Designing a minibinder against the lactonase YtnP

The target is YtnP, a putative quorum-quenching lactonase from Chloroflexota, possibly represented here by a single domain.

Target sequence: MSPQTFQVGRVRVHLVSDGVFWTDGGAAFGVVPRTLWERVLQPDAQNRIPMQMRCLLIESDAGPILVDTGYGDKLTAKRRGQLDLHGERRLAGELAALGYRPDDVQLVIDTHLHGDHCGGNTVYGPDGQIEPAFPKAAYLVQRLELADATYPNERTRNAYFAENYLPLTHPCDGRESVLRVLHGDTQVTPEVRTLITPGHTRAHQVVIVESAGETAIFLADAVPHAVTFERLAWVAAFDVEPLVSIETKRSLREWAWRKEALLFFQHDATLAAGRLTREGDEFRVVKVE

Starting binder sequence: MKELTKYEFKELLVLLDDDLFFIIVREFLKNKKEAEKLYKELMKVFKKAGSFDLSEEGKEKIRKEAKKFKKEYKKENGIK

This is the structural model for those sequences.
Amino acid sequence: MSPQTFQVGRVRVHLVSDGVFWTDGGAAFGVVPRTLWERVLQPDAQNRIPMQMRCLLIESDAGPILVDTGYGDKLTAKRRGQLDLHGERRLAGELAALGYRPDDVQLVIDTHLHGDHCGGNTVYGPDGQIEPAFPKAAYLVQRLELADATYPNERTRNAYFAENYLPLTHPCDGRESVLRVLHGDTQVTPEVRTLITPGHTRAHQVVIVESAGETAIFLADAVPHAVTFERLAWVAAFDVEPLVSIETKRSLREWAWRKEALLFFQHDATLAAGRLTREGDEFRVVKVE
Amino acid sequence: MKELTKYEFKELLVLLDDDLFFIIVREFLKNKKEAEKLYKELMKVFKKAGSFDLSEEGKEKIRKEAKKFKKEYKKENGIK
């Protein structure tokens, strides 16, 4: 659970965590029977599995870039209990252990707007108002992701919490929105870009770090667990377009293998970082420490 | 002959300029009744522009109709 540091060419990156929550293992693996997925990840007595909330901190000449922000600290006690949410330092403490204050973060990239990915975008201020957690940052998200978050249906509405993003659009009391909407794949810095990876949500995006011929990918919920990259048919019930998820993963996996990419798995409690190996048509993820 | 679903409708919102897009986002989050009213108004705009034509020509028709709608909507609702 301590921050892990990696070098991607000339760029240092850190895996940090907003803690761990527990979710239904069946939902995490969709139509894959428990008899198969339990061999990879042992469930608890309530058929739940742990979900790590990793975020990526990217060192940049323009200042630190943070990718995703976990569940944050605005959940009710009831919701925290339902999730069995644990974490020693949570995101802010993890950043502090690396020497970063909230004011140091210059950019937040949201892979998507499900509650466990952008909950730390905002916090309760001293007066009880909800305000940006990273006051110097701009917050980047795809336009369709924000549209889906703001006009959900019966299936998706429970995944979205407006307090995580509405206050970022809301500084019309004298300030411009700090939530910026992206228009497709975006080169954020010379070394950092986003790539739309549809399936989990329609405008889900991964973050790619490239420097000096080296590549790393923060996979987020395109590939939440290493096994779901090894077995393309293993798709969460959460995915809005599961057949699209499969084709997204097929394409991404081939590219990642060709690039010898360092892969960061956001939710995998047992494998934080890895690389692909290939034997014939079979891919495996090998742990990198 | 198919009507756009609410799912498909949101795909067309990405063609709007950011100013109008954020007006819509804020309205959708304020009040469910007004959100449904705004949704129906925007559906008329998209249907008039030829719904779901994602060619560059079709996208441009959508942008053009959306720009007219934005001007009218701001006027009707006292928005600068």

The site is a largely helical surface where the target's L146, A147, T150, Y151 and L166 lie alongside the charged R143, D148 and R202. The binder has 80 residues, so every higher residue number belongs to the target. All structures and effects on binding come from computed models of the complex rather than from measurements. Each trial mutates the parent sequence, meaning the best design so far.

Trial 1. What happens with V14D in the binder's first helix and R26L in its second?

Prediction: Computed binding goes down sharply. V14 rests against the target's R143 and L144, whereas aspartate only grazes R143. L26 exchanges a hydrogen bond to the T169 backbone for contact with H170. Either loss could be responsible.

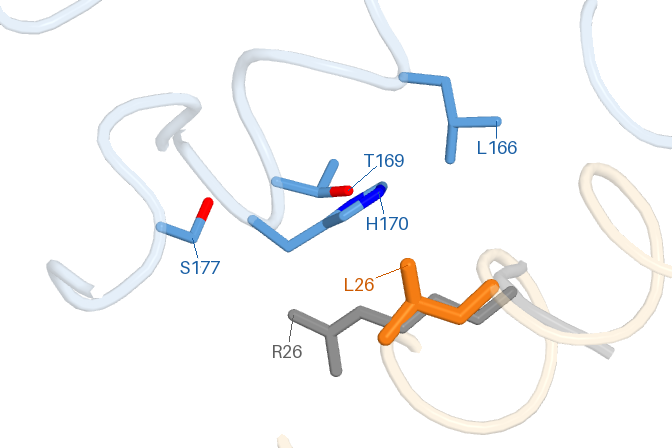
R26L near target residues L166, T169, H170 and S177, with the old side chain gray, the new one orange and the target's residues blue. Throughout, dashed lines are the polar contacts of just the one model drawn; the description keeps to bonds found in a majority of the models.

Trial 2. How do the loop mutations K6V, L16E and D17A fare with L29S in the second helix?

Prediction: Predicted binding is far weaker, and the binder cannot be placed reliably. In the parent sequence, L29 lies against the target's T150 and L166, which a small polar serine would probably cover poorly. The loop mutations may contribute too.

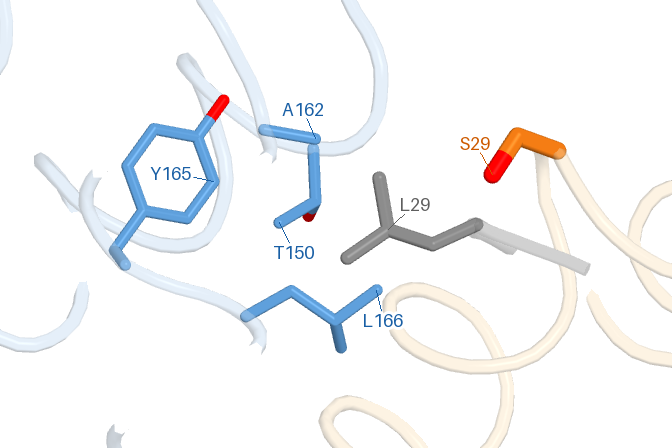
L29S, overlaid on the earlier design's pose, with target residues T150, A162, Y165 and L166.

Trial 3. What do K10S and L13M do in the first helix?

Prediction: The pair is predicted to strengthen binding and is carried forward. K10 forms a salt bridge with the target's D148 but sits near the positive R202. Serine hydrogen-bonds to D148 and the A147 backbone, plausibly avoiding repulsion, while M13 adds packing against A147.

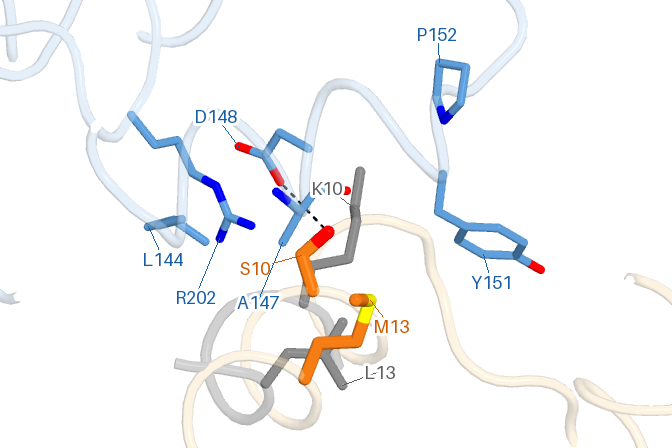
K10S and L13M with target residues A147, D148, Y151 and R202.

Trial 4. What follows from F28Y in the second helix and Y39L in the third?

Prediction: This variant is predicted to bind worse. Both positions still touch the target's Y151, so their own contacts do not explain the result. Elsewhere, the binder's E11 loses its salt bridge with R202, which may matter.

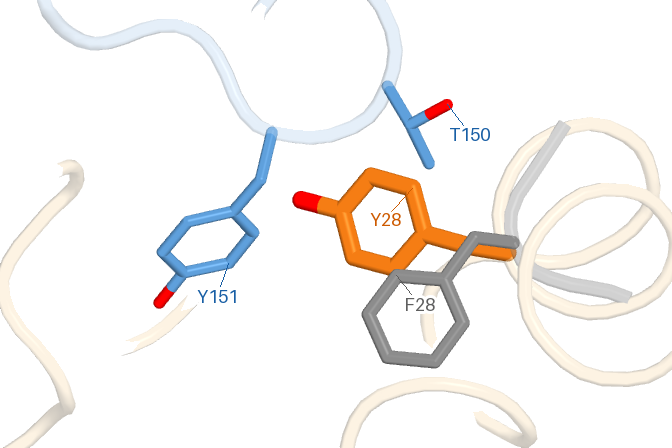
F28Y beside target residues T150 and Y151.

Trial 5. What about Y39R together with the loop mutation F52K?

Prediction: Computed binding goes up, and both mutations join the parent sequence. R39 keeps the packing against the target's Y151 and adds a hydrogen bond to it, as suits a long side chain with a polar tip. Position 52 has no lasting contact, making R39 the likelier cause, though it is not tested alone.

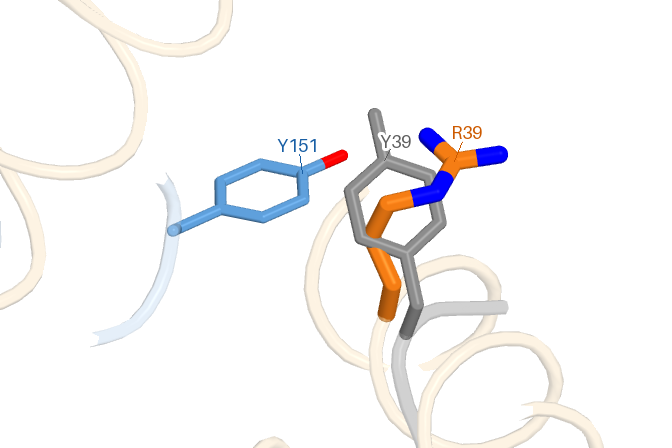
Y39R beside target residue Y151.

Trial 6. How does the binder respond to Y7E in a loop and F21R in the second helix?

Prediction: There is a large predicted loss, with no dependable binding arrangement. F21 normally nestles against the target's R143, L146 and A147, where arginine would presumably bring charge onto nonpolar surface beside another arginine. Y7E also removes a ring that leans on R202.

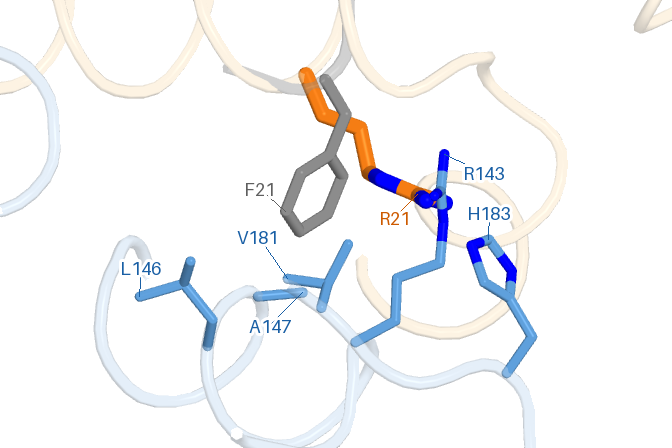
F21R, overlaid on the earlier design's pose, with target residues R143, L146 and A147.

Trial 7. What is the effect of S10K and M13L?

Prediction: Predicted binding is weaker. Restoring the starting residues recovers the salt bridge to the target's D148, but returns a positive charge to the neighborhood of R202 and removes methionine's contact with A147. This agrees with trial 3, again without separating the two positions.

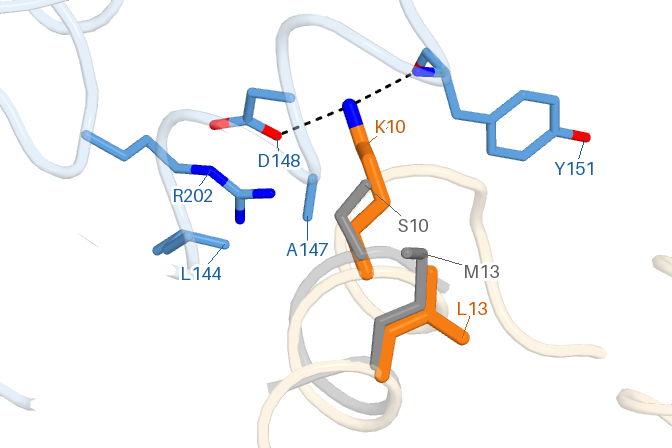
S10K and M13L with target residues A147, D148, Y151 and R202.

Trial 8. What comes of combining V14E, L16Y, D18W and I24N, across the first two helices?

Prediction: The set is predicted to weaken binding greatly, and the binder's placement becomes uncertain. In the parent sequence, V14, L16 and D18 all engage the target's R143, through packing, backbone hydrogen bonds or a salt bridge. Disturbing them together may undo that anchor.

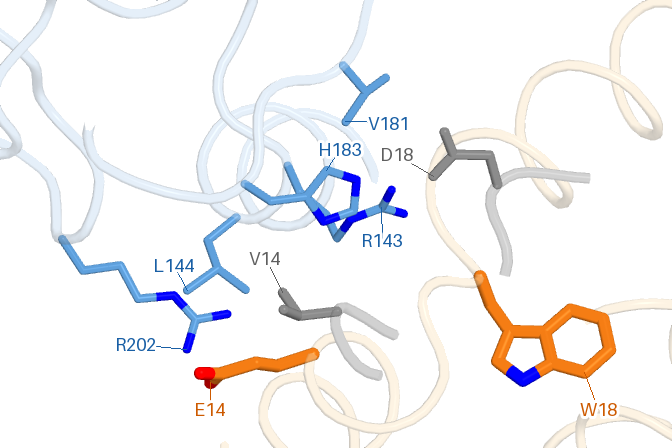
V14E and D18W with target residues R143, L144, V181 and H183.

Trial 9. How do F21W and F22E fare in the second helix?

Prediction: Computed binding goes down steeply. W21 keeps the same partners as phenylalanine. F22, however, fits against the target's L146, T169, L179 and V181, while glutamate only brushes T169 and S177. Leaving that mostly hydrophobic patch uncovered is a likely cost, though the bulkier tryptophan may contribute.

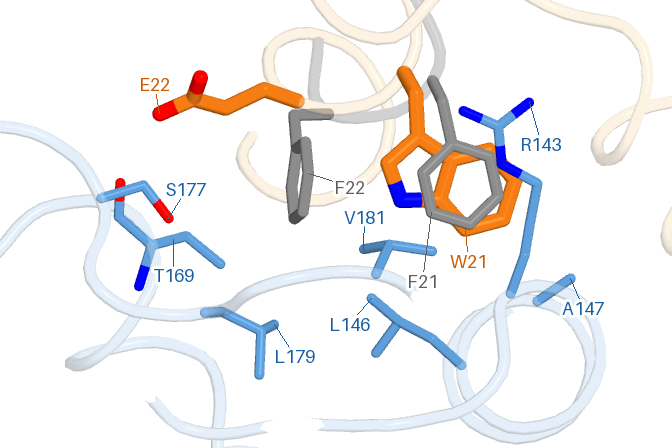
F21W and F22E with target residues R143, L146, T169, L179 and V181.

Trial 10. What happens with K6R, F9Y, S10R and M13E, in and before the first helix?

Prediction: The variant is predicted to bind far worse. R6 and Y9 retain contact with the target's Y151. R10, like lysine, pairs with D148 but brings positive charge close to R202, and E13 gives up the packing on A147. These two changes offer a plausible explanation.

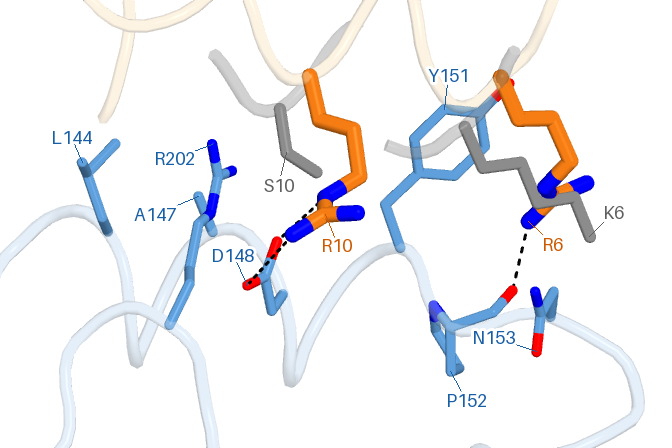
S10R and K6R with target residues D148, Y151, P152 and R202.

Trial 11. What results from E8D in a loop, S10G in the first helix, and D18E and E27P in the second?

Prediction: The predicted loss is large. The binder shifts, G10 loses serine's hydrogen bonds, and E18 lacks the salt bridge to the target's R143. Positions 8 and 27 make no stable contact before or after, but proline and glycine both tend to destabilize helices, which could explain the shift.

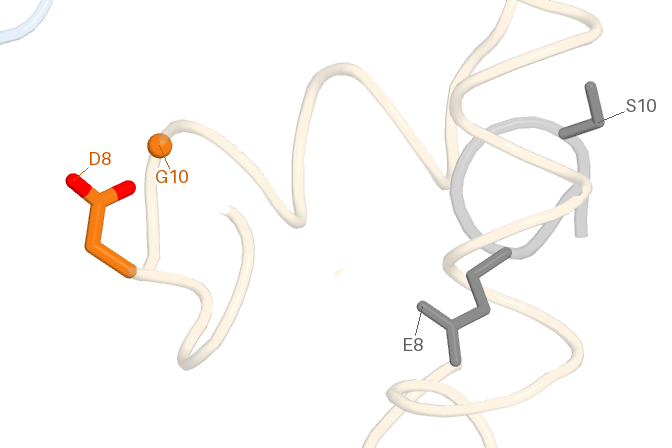
S10G and E8D, with the old binder overlaid on the new pose and no target residue near enough to draw.

Trial 12. What do K6V in a loop and V25S in the second helix do?

Prediction: They are predicted to weaken binding. V6 still touches the target's Y151 and N153 but lacks lysine's hydrogen bond to the P152 backbone. S25 hardly reaches L146 and T150, which valine covers, suggesting a looser hydrophobic center.

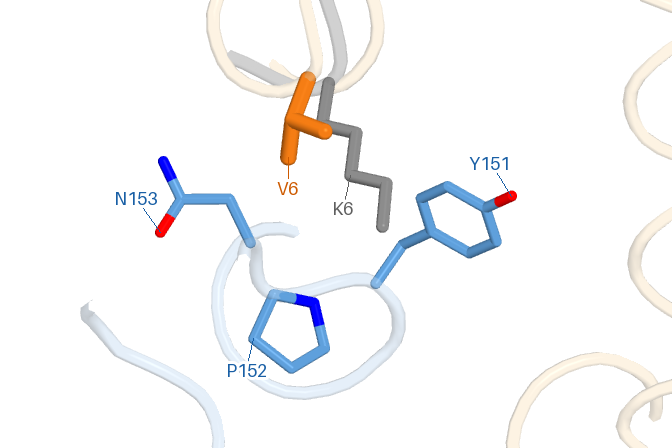
K6V with target residues Y151, P152 and N153.

Trial 13. What is the effect of E8P in a loop with the helix mutations E11D, D18E and E65A?

Prediction: The result is a predicted gain, and this becomes the parent sequence. D11 keeps the salt bridge to the target's R202, P8 grazes that residue, and A65 has no lasting contact. E18 gives up the salt bridge with R143, which therefore seems dispensable here. Elsewhere, K6 loses its contacts, while S10 gains a hydrogen bond to R202 and M13 reaches T150. The first helix may sit better, but no single mutation can be credited.

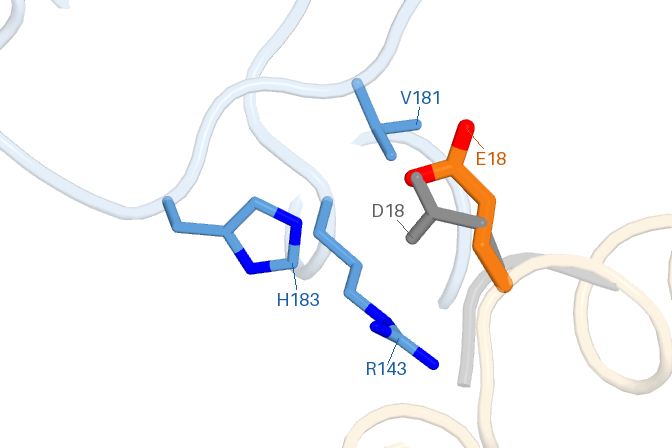
D18E with target residues R143, V181 and H183.

Trial 14. What about T5E in a loop and I24V in the second helix?

Prediction: Computed binding is essentially unchanged, and the parent sequence stays. Neither position consistently touches the target before or after, although the binder's R39 loses its hydrogen bond to Y151.

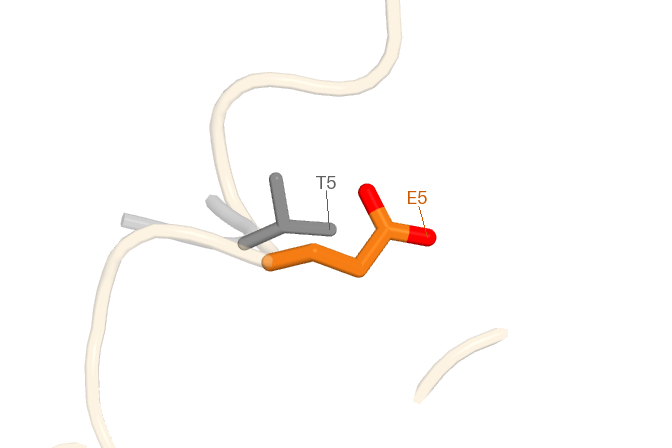
T5E, with no target residue near enough to draw.

The best design comes from trial 13. It carries E8P, K10S, E11D, L13M, D18E, Y39R, F52K and E65A, and is predicted to bind far better than the start, with a confidently modelled interface.

Final binder sequence: MKELTKYPFSDLMVLLDEDLFFIIVREFLKNKKEAEKLRKELMKVFKKAGSKDLSEEGKEKIRKAAKKFKKEYKKENGIK

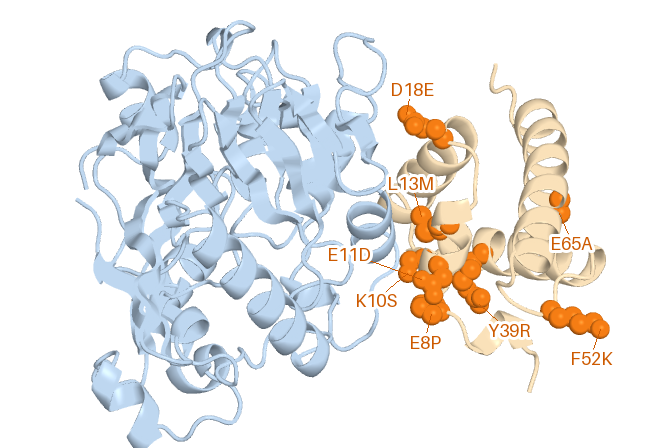
The final complex, with the target pale blue, the binder pale orange and side chains that differ from the start as orange spheres.

The predictions favor a hydrophobic second helix, with F21, F22, V25 and L29 covering the target surface around L146, T150, L166 and V181. The target's Y151 is met by the binder's aromatic F9 and F28 and the hydrogen-bonding R39. In the first helix, they favor a small polar serine at 10 beside D148, an acidic residue at 11 for R202, methionine at 13 over A147, and valine at 14 against R143 and L144.

Since every trial combines mutations, the cautions are inferences. The predictions argue against positive charge at binder position 10, charged replacements at 13, 14, 21 or 22, serine at 25 or 29, and introducing glycine or proline into the interface helices.